Mutational analysis of a minibinder against a Vibrio DUF4087 protein

The target is a DUF4087 domain-containing protein from Vibrio.

Target sequence: MKFKFMLCALLLPLSLHAAENRCGWVLNPTPHNVWLHDRDGTWTISMMGDYLEETPSLYRFSEAFVDESQVVRNNGVYGYACACMKVNIDQERERITKIYQVNQLSLKRCQDDRAIADYVLD

Starting binder sequence: MSVSEGWEEYEKMVFEISFEKIKELGEKGEGKEEVRKLNIMILSQLQGLSPVFKDKEKLKEMIEILEKYEDEELKEIKEILEKIVQ

Every structure here is a prediction, and every binding outcome is computed from those structures rather than measured.

1. The first candidate carries M41->P in binder helix 2, where methionine lies against target H32 and Y51 and has a backbone hydrogen bond with H32. It scores below the starting design, which remains the incumbent, or best design so far. No reliable binding pose emerges. Proline lacks an amide hydrogen and probably distorts the helix.

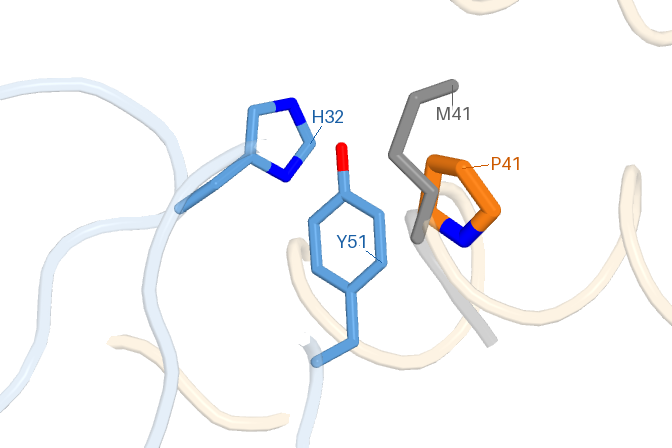
M41->P beside target H32 and Y51, with the old side chain gray, the new one orange and target residues blue. Here and below, any dashes link polar atoms that lie close in one sampled model; the text follows the consensus of the predictions, so the two can differ.

2. I40->N replaces a helix 2 isoleucine that contacts target Y51, E53 and L58. The candidate scores below the incumbent. Asparagine instead hydrogen-bonds to target T55, and the binder shifts, separating its M41 from target H32. A small polar amide is likely a poor substitute for hydrocarbon against the ring of target Y51.

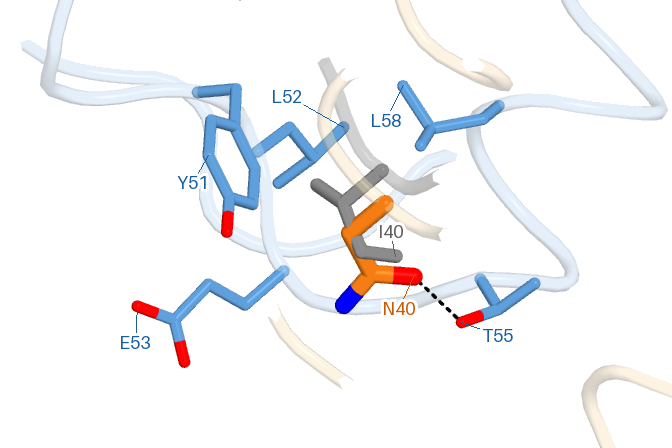
I40->N with target Y51, L52, E53, T55 and L58.

3. This candidate combines W7->Q and E11->L in helix 1 with E76->W in helix 4. Binder W7 nestles against target T30, P31 and Y78, E11 hydrogen-bonds to target H32, and E76 touches target T55. The combination scores below the incumbent, and its placement is uncertain. Losing the broad tryptophan ring is a plausible cause, but the mutations cannot be separated.

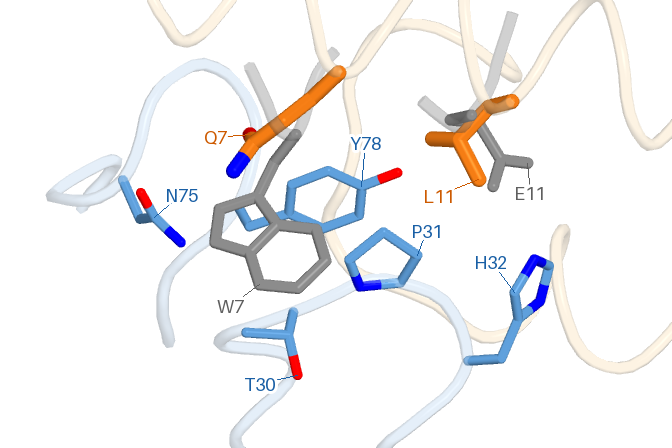
W7->Q and E11->L, overlaid on the incumbent's pose, with target T30, P31, H32, N75 and Y78.

4. L49->N alters the loop after helix 2, where leucine rests on target R73 and V77. The result scores far below the incumbent. The prediction settles on no dependable pose. Asparagine may sit badly against the valine and the arginine's nonpolar stem, or it may change the loop's shape.

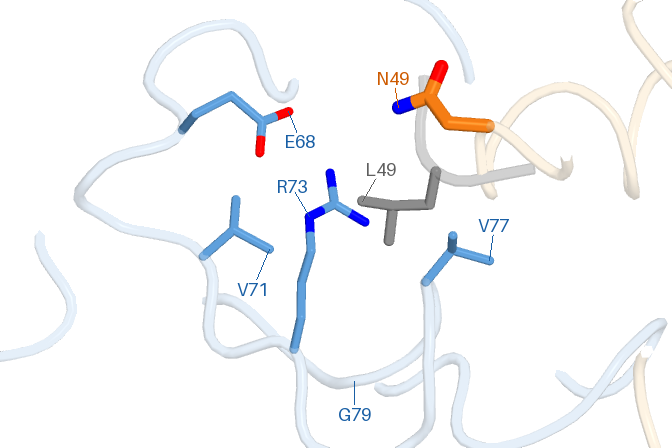
L49->N near target E68, V71, R73, V77 and G79.

5. K37->E, I40->L and L49->K are made together. Binder K37, in helix 2, forms a salt bridge with target E53; I40 meets target Y51, E53 and L58; and L49 meets target R73 and V77. This candidate scores far below the incumbent and cannot be placed with confidence. Repulsion may contribute, since the old pose would put glutamate near target E53 and lysine near target R73.

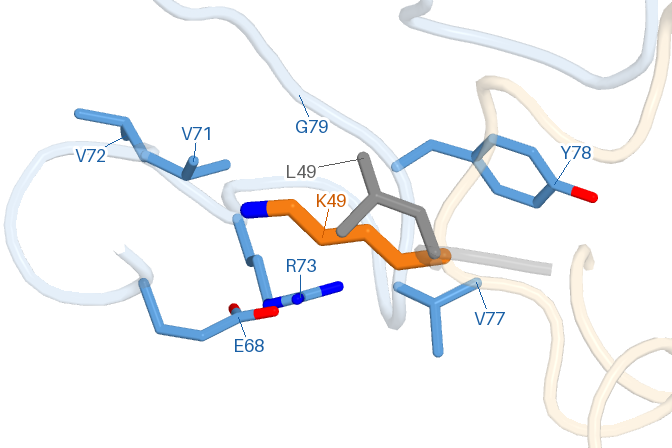
L49->K, superimposed on the incumbent's pose, among target residues including V71, R73, V77 and Y78.

6. L49->P substitutes proline for the loop leucine that touches target R73 and V77. It scores far below the incumbent. With no trustworthy pose to inspect, one possible explanation is that the proline ring prevents a backbone conformation the loop needs.

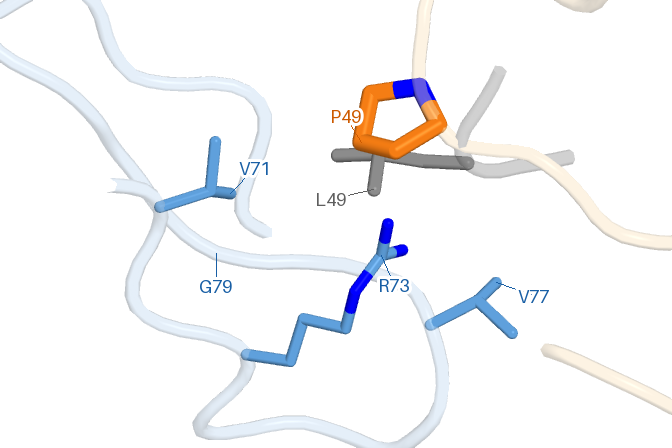
L49->P, overlaid on the incumbent's pose, with target V71, R73, V77 and G79.

7. The mutations are L46->F, L49->A and I77->D. Binder L46, in helix 2, contacts target N28, F61 and F65; L49 contacts target R73 and V77; and I77, in helix 4, grazes target T55. The candidate scores about level with the incumbent and is not adopted. Phenylalanine keeps the leucine's contacts, including a backbone hydrogen bond with target N28, and reaches target V26 and Y80. Alanine meets target Y78, and aspartate hydrogen-bonds to target T55. Gains and losses may cancel, but leucine at binder position 49 appears dispensable here.

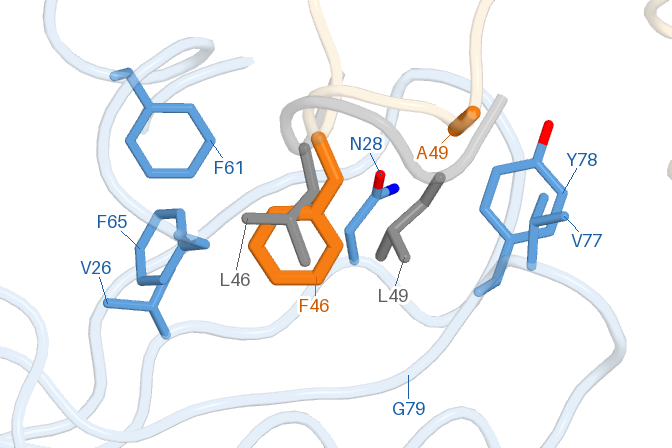
L46->F and L49->A among target residues including V26, N28, F61, F65, V77 and Y78.

8. E76->Y puts an aromatic ring in helix 4, where glutamate leans on target T55. It scores below the incumbent. Tyrosine covers target T55 and P56, but the pose moves and binder S4 leaves target N75. Accommodating the ring may cost more across the interface than it gains locally.

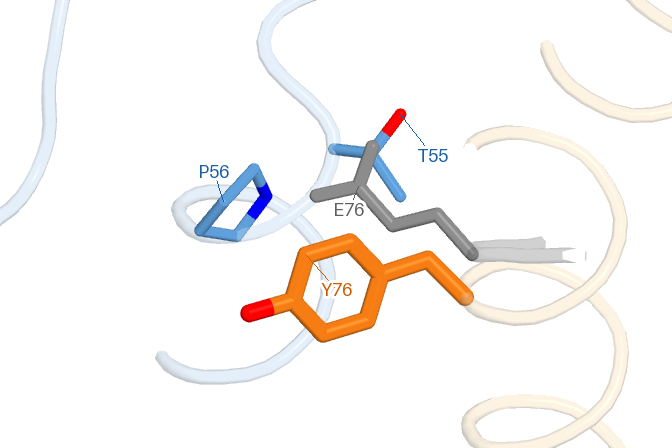
E76->Y beside target T55 and P56.

9. R36->M and Q45->K in helix 2 accompany I84->W in helix 4. Binder R36 forms a salt bridge with target E53, Q45 skims target N28, H32, V34, F61, S62 and Y78, and I84 has no consistent partner. Together they score far below the incumbent, leaving the pose unresolved. Removing the salt bridge, adding charge in a confined space or adding bulk could each be responsible.

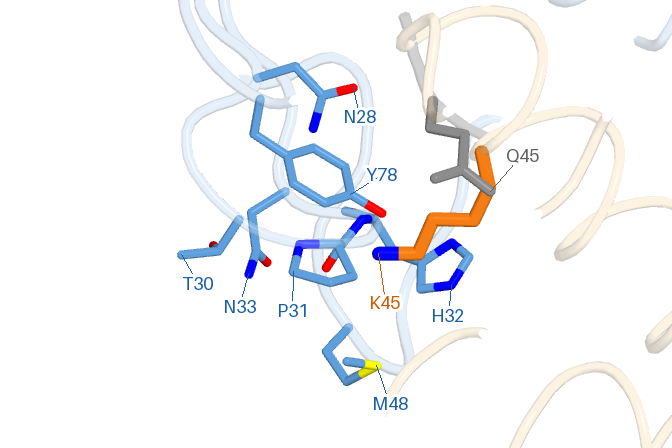
Q45->K, superimposed on the incumbent's pose, among target residues including N28, H32 and Y78.

10. This candidate carries I40->M, L46->E and E76->D. Binder I40 adjoins target Y51, E53 and L58, L46 adjoins target N28, F61 and F65, and E76 adjoins target T55. It scores far below the incumbent, with no credible pose. Burying a carboxylate against phenylalanines is generally costly, so L46->E is a likely contributor, although it is not tested alone.

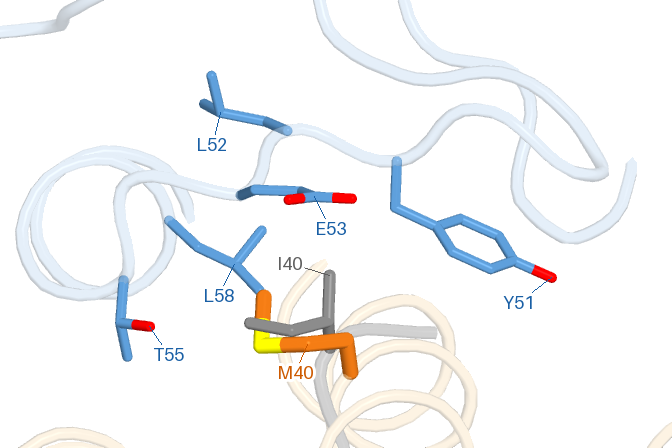
I40->M with target Y51, L52, E53, T55 and L58.

11. Y10->W, S44->L and K83->Y change helices 1, 2 and 4, respectively. Binder Y10 sits against target P31 and M48, S44 against target Y51, and K83 against target Y59. The set scores far below the incumbent and yields no well-defined complex. Leucine may crowd a space suited to serine, though either new aromatic ring could also interfere.

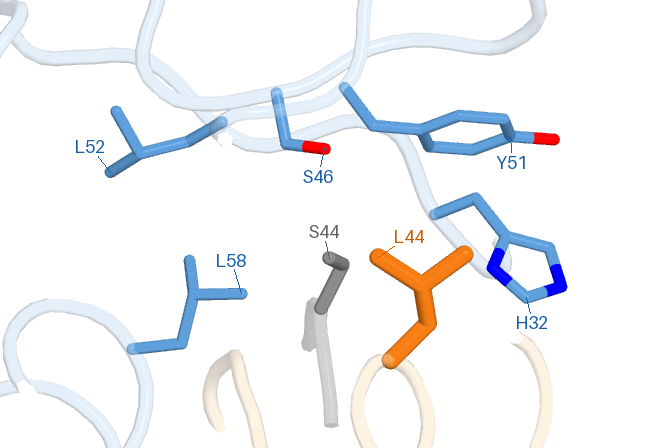
S44->L with target H32, S46, Y51, L52 and L58.

12. M41->W enlarges the helix 2 residue facing target H32 and Y51. The candidate scores below the incumbent. Tryptophan keeps both neighbors but not the backbone hydrogen bond with H32, and binder I40 loses contact with target Y51 and L58. The rigid ring probably displaces nearby packing that flexible methionine allows.

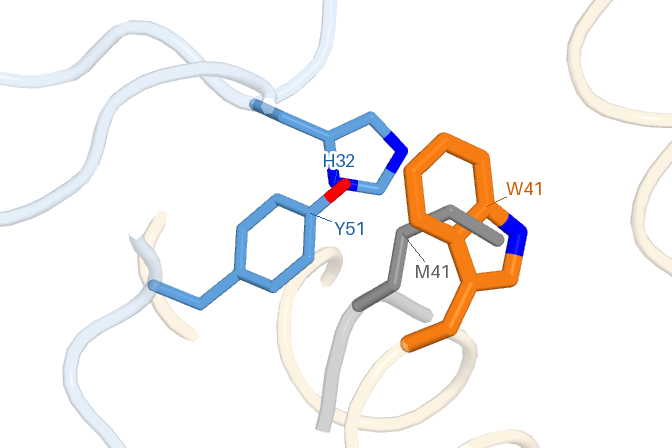
M41->W beside target H32 and Y51.

13. E11->D, L49->G and I65->V are introduced together. Binder E11 hydrogen-bonds to target H32, L49 rests on target R73 and V77, and I65, in helix 3, makes no lasting target contact. The candidate scores above the incumbent and replaces it, carrying all three mutations forward. Aspartate hydrogen-bonds to target Y78, glycine only brushes target V77, and valine stays out of the interface. Binder S44 gains a hydrogen bond to target H32, while binder M41 loses its own, K37 loses its salt bridge and I40 leaves target L58. The new hydrogen bonds or a more flexible loop may help, but no single mutation can be credited.

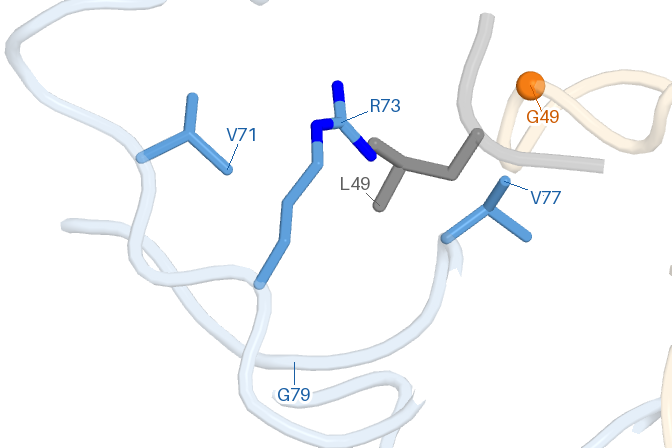
L49->G near target V71, R73, V77 and G79.

14. Q47->T shortens a helix 2 glutamine that now makes only glancing contact with target L58 and S62. Scoring above the incumbent, this candidate takes its place. Threonine hydrogen-bonds to target N28 and fits against target V34 and F61, although binder E76 loses a hydrogen bond to target T55 and binder I77 loses its packing there. Threonine's hydroxyl and methyl groups seem well matched to this partly polar, partly hydrophobic site.

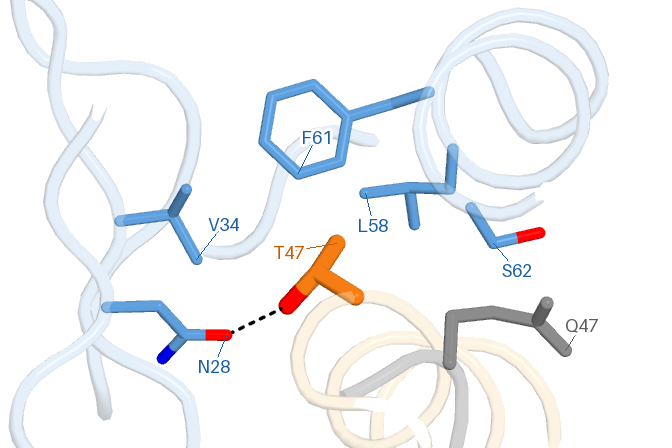
Q47->T with target N28, V34, L58, F61 and S62.

15. N39->S changes a helix 2 residue with no persistent target contact. It scores above the incumbent and is retained. Serine has no steady partner either, but binder E76 and I77 recover their interactions with target T55, while binder S4 parts from target N75. Direct contacts do not explain the gain, which may reflect how the helices settle together.

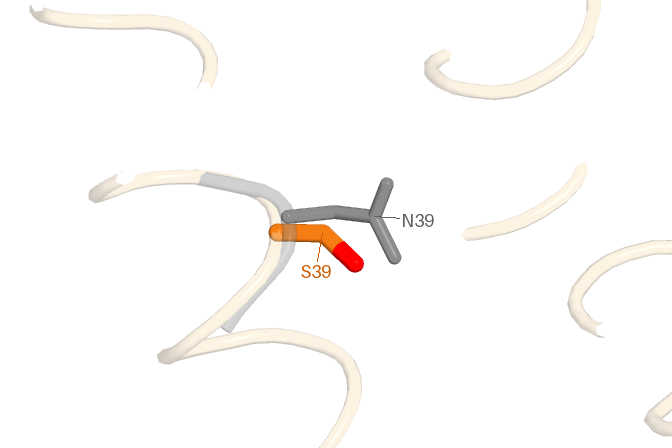
N39->S, with no target residue near enough to be drawn.

16. I80->F replaces a helix 4 isoleucine seated against target T55, P56 and Y59. This candidate scores far below the incumbent. Phenylalanine keeps target T55 and Y59 but trades P56 for L58 and S62. Elsewhere, binder W7 loses its hydrogen bond to target N75 and its contact with target Y78, and binder L43 moves from target T55 to L58. The larger ring may tilt the binder, loosening helix 1 from the target.

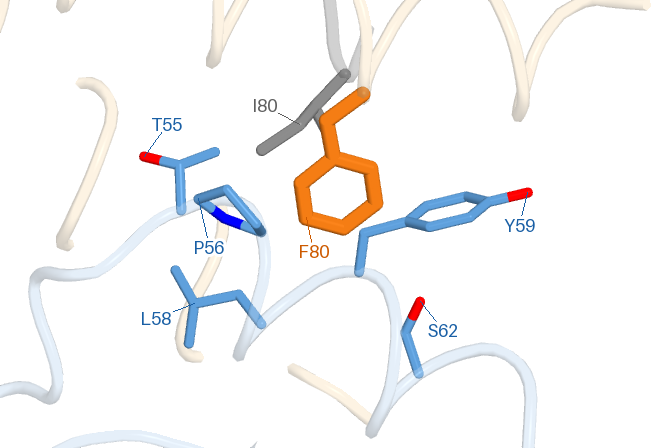
I80->F with target T55, P56, L58, Y59 and S62.

17. V3->A trims a helix 1 valine that just reaches target N75. The candidate scores roughly on a par with the incumbent, which stays. Alanine touches the same residue just as lightly, suggesting that this peripheral side chain contributes little.

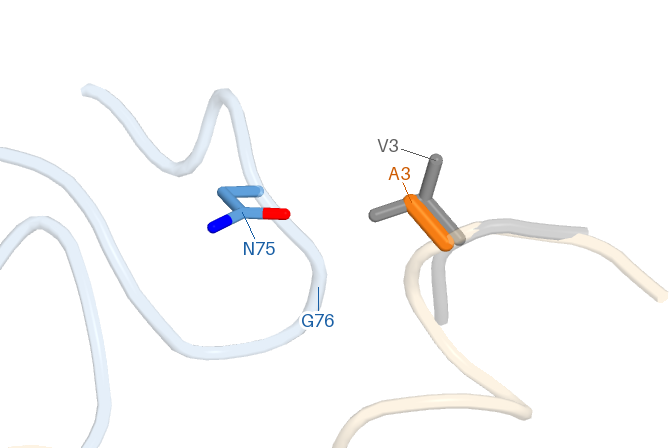
V3->A beside target N75 and G76.

The best design is candidate 15, which carries E11->D, N39->S, Q47->T, L49->G and I65->V. It scores far above the starting design, and its interface is predicted with confidence.

Final binder sequence: MSVSEGWEEYDKMVFEISFEKIKELGEKGEGKEEVRKLSIMILSQLTGGSPVFKDKEKLKEMIEVLEKYEDEELKEIKEILEKIVQ

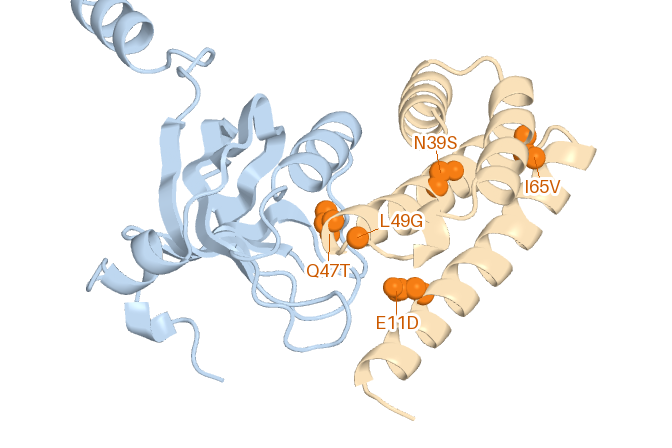
The whole final complex, with the target pale blue, the binder pale orange and side chains that differ from the start as orange spheres.

The predictions favor an interface spread over binder helices 1, 2 and 4. In helix 1, aromatic W7 and Y10 cover target T30, P31, H32 and Y78, and D11 hydrogen-bonds to target Y78. In helix 2, positive R36 pairs with target E53, nonpolar I40 and M41 meet target Y51, small S44 hydrogen-bonds to target H32, and hydrophobic L46 now lies against target Y59 and S62. In helix 4, aliphatic I77, I80 and I84 cover target T55, P56 and Y59.

The gains traceable to single mutations come from threonine at binder position 47, facing target N28, V34 and F61, and serine at binder position 39, which probably acts indirectly. Glycine and alanine appear acceptable at binder position 49, though both are tested only in combinations.

The predictions disfavor proline at binder positions 41 and 49, asparagine at 40 and 49, and the bulky aromatics tried at 41, 76 and 80, even where they reach additional target residues. Less certainly, because the evidence comes from combined mutations, they also disfavor charge at binder positions 45 and 46 and like charges facing target E53 or R73.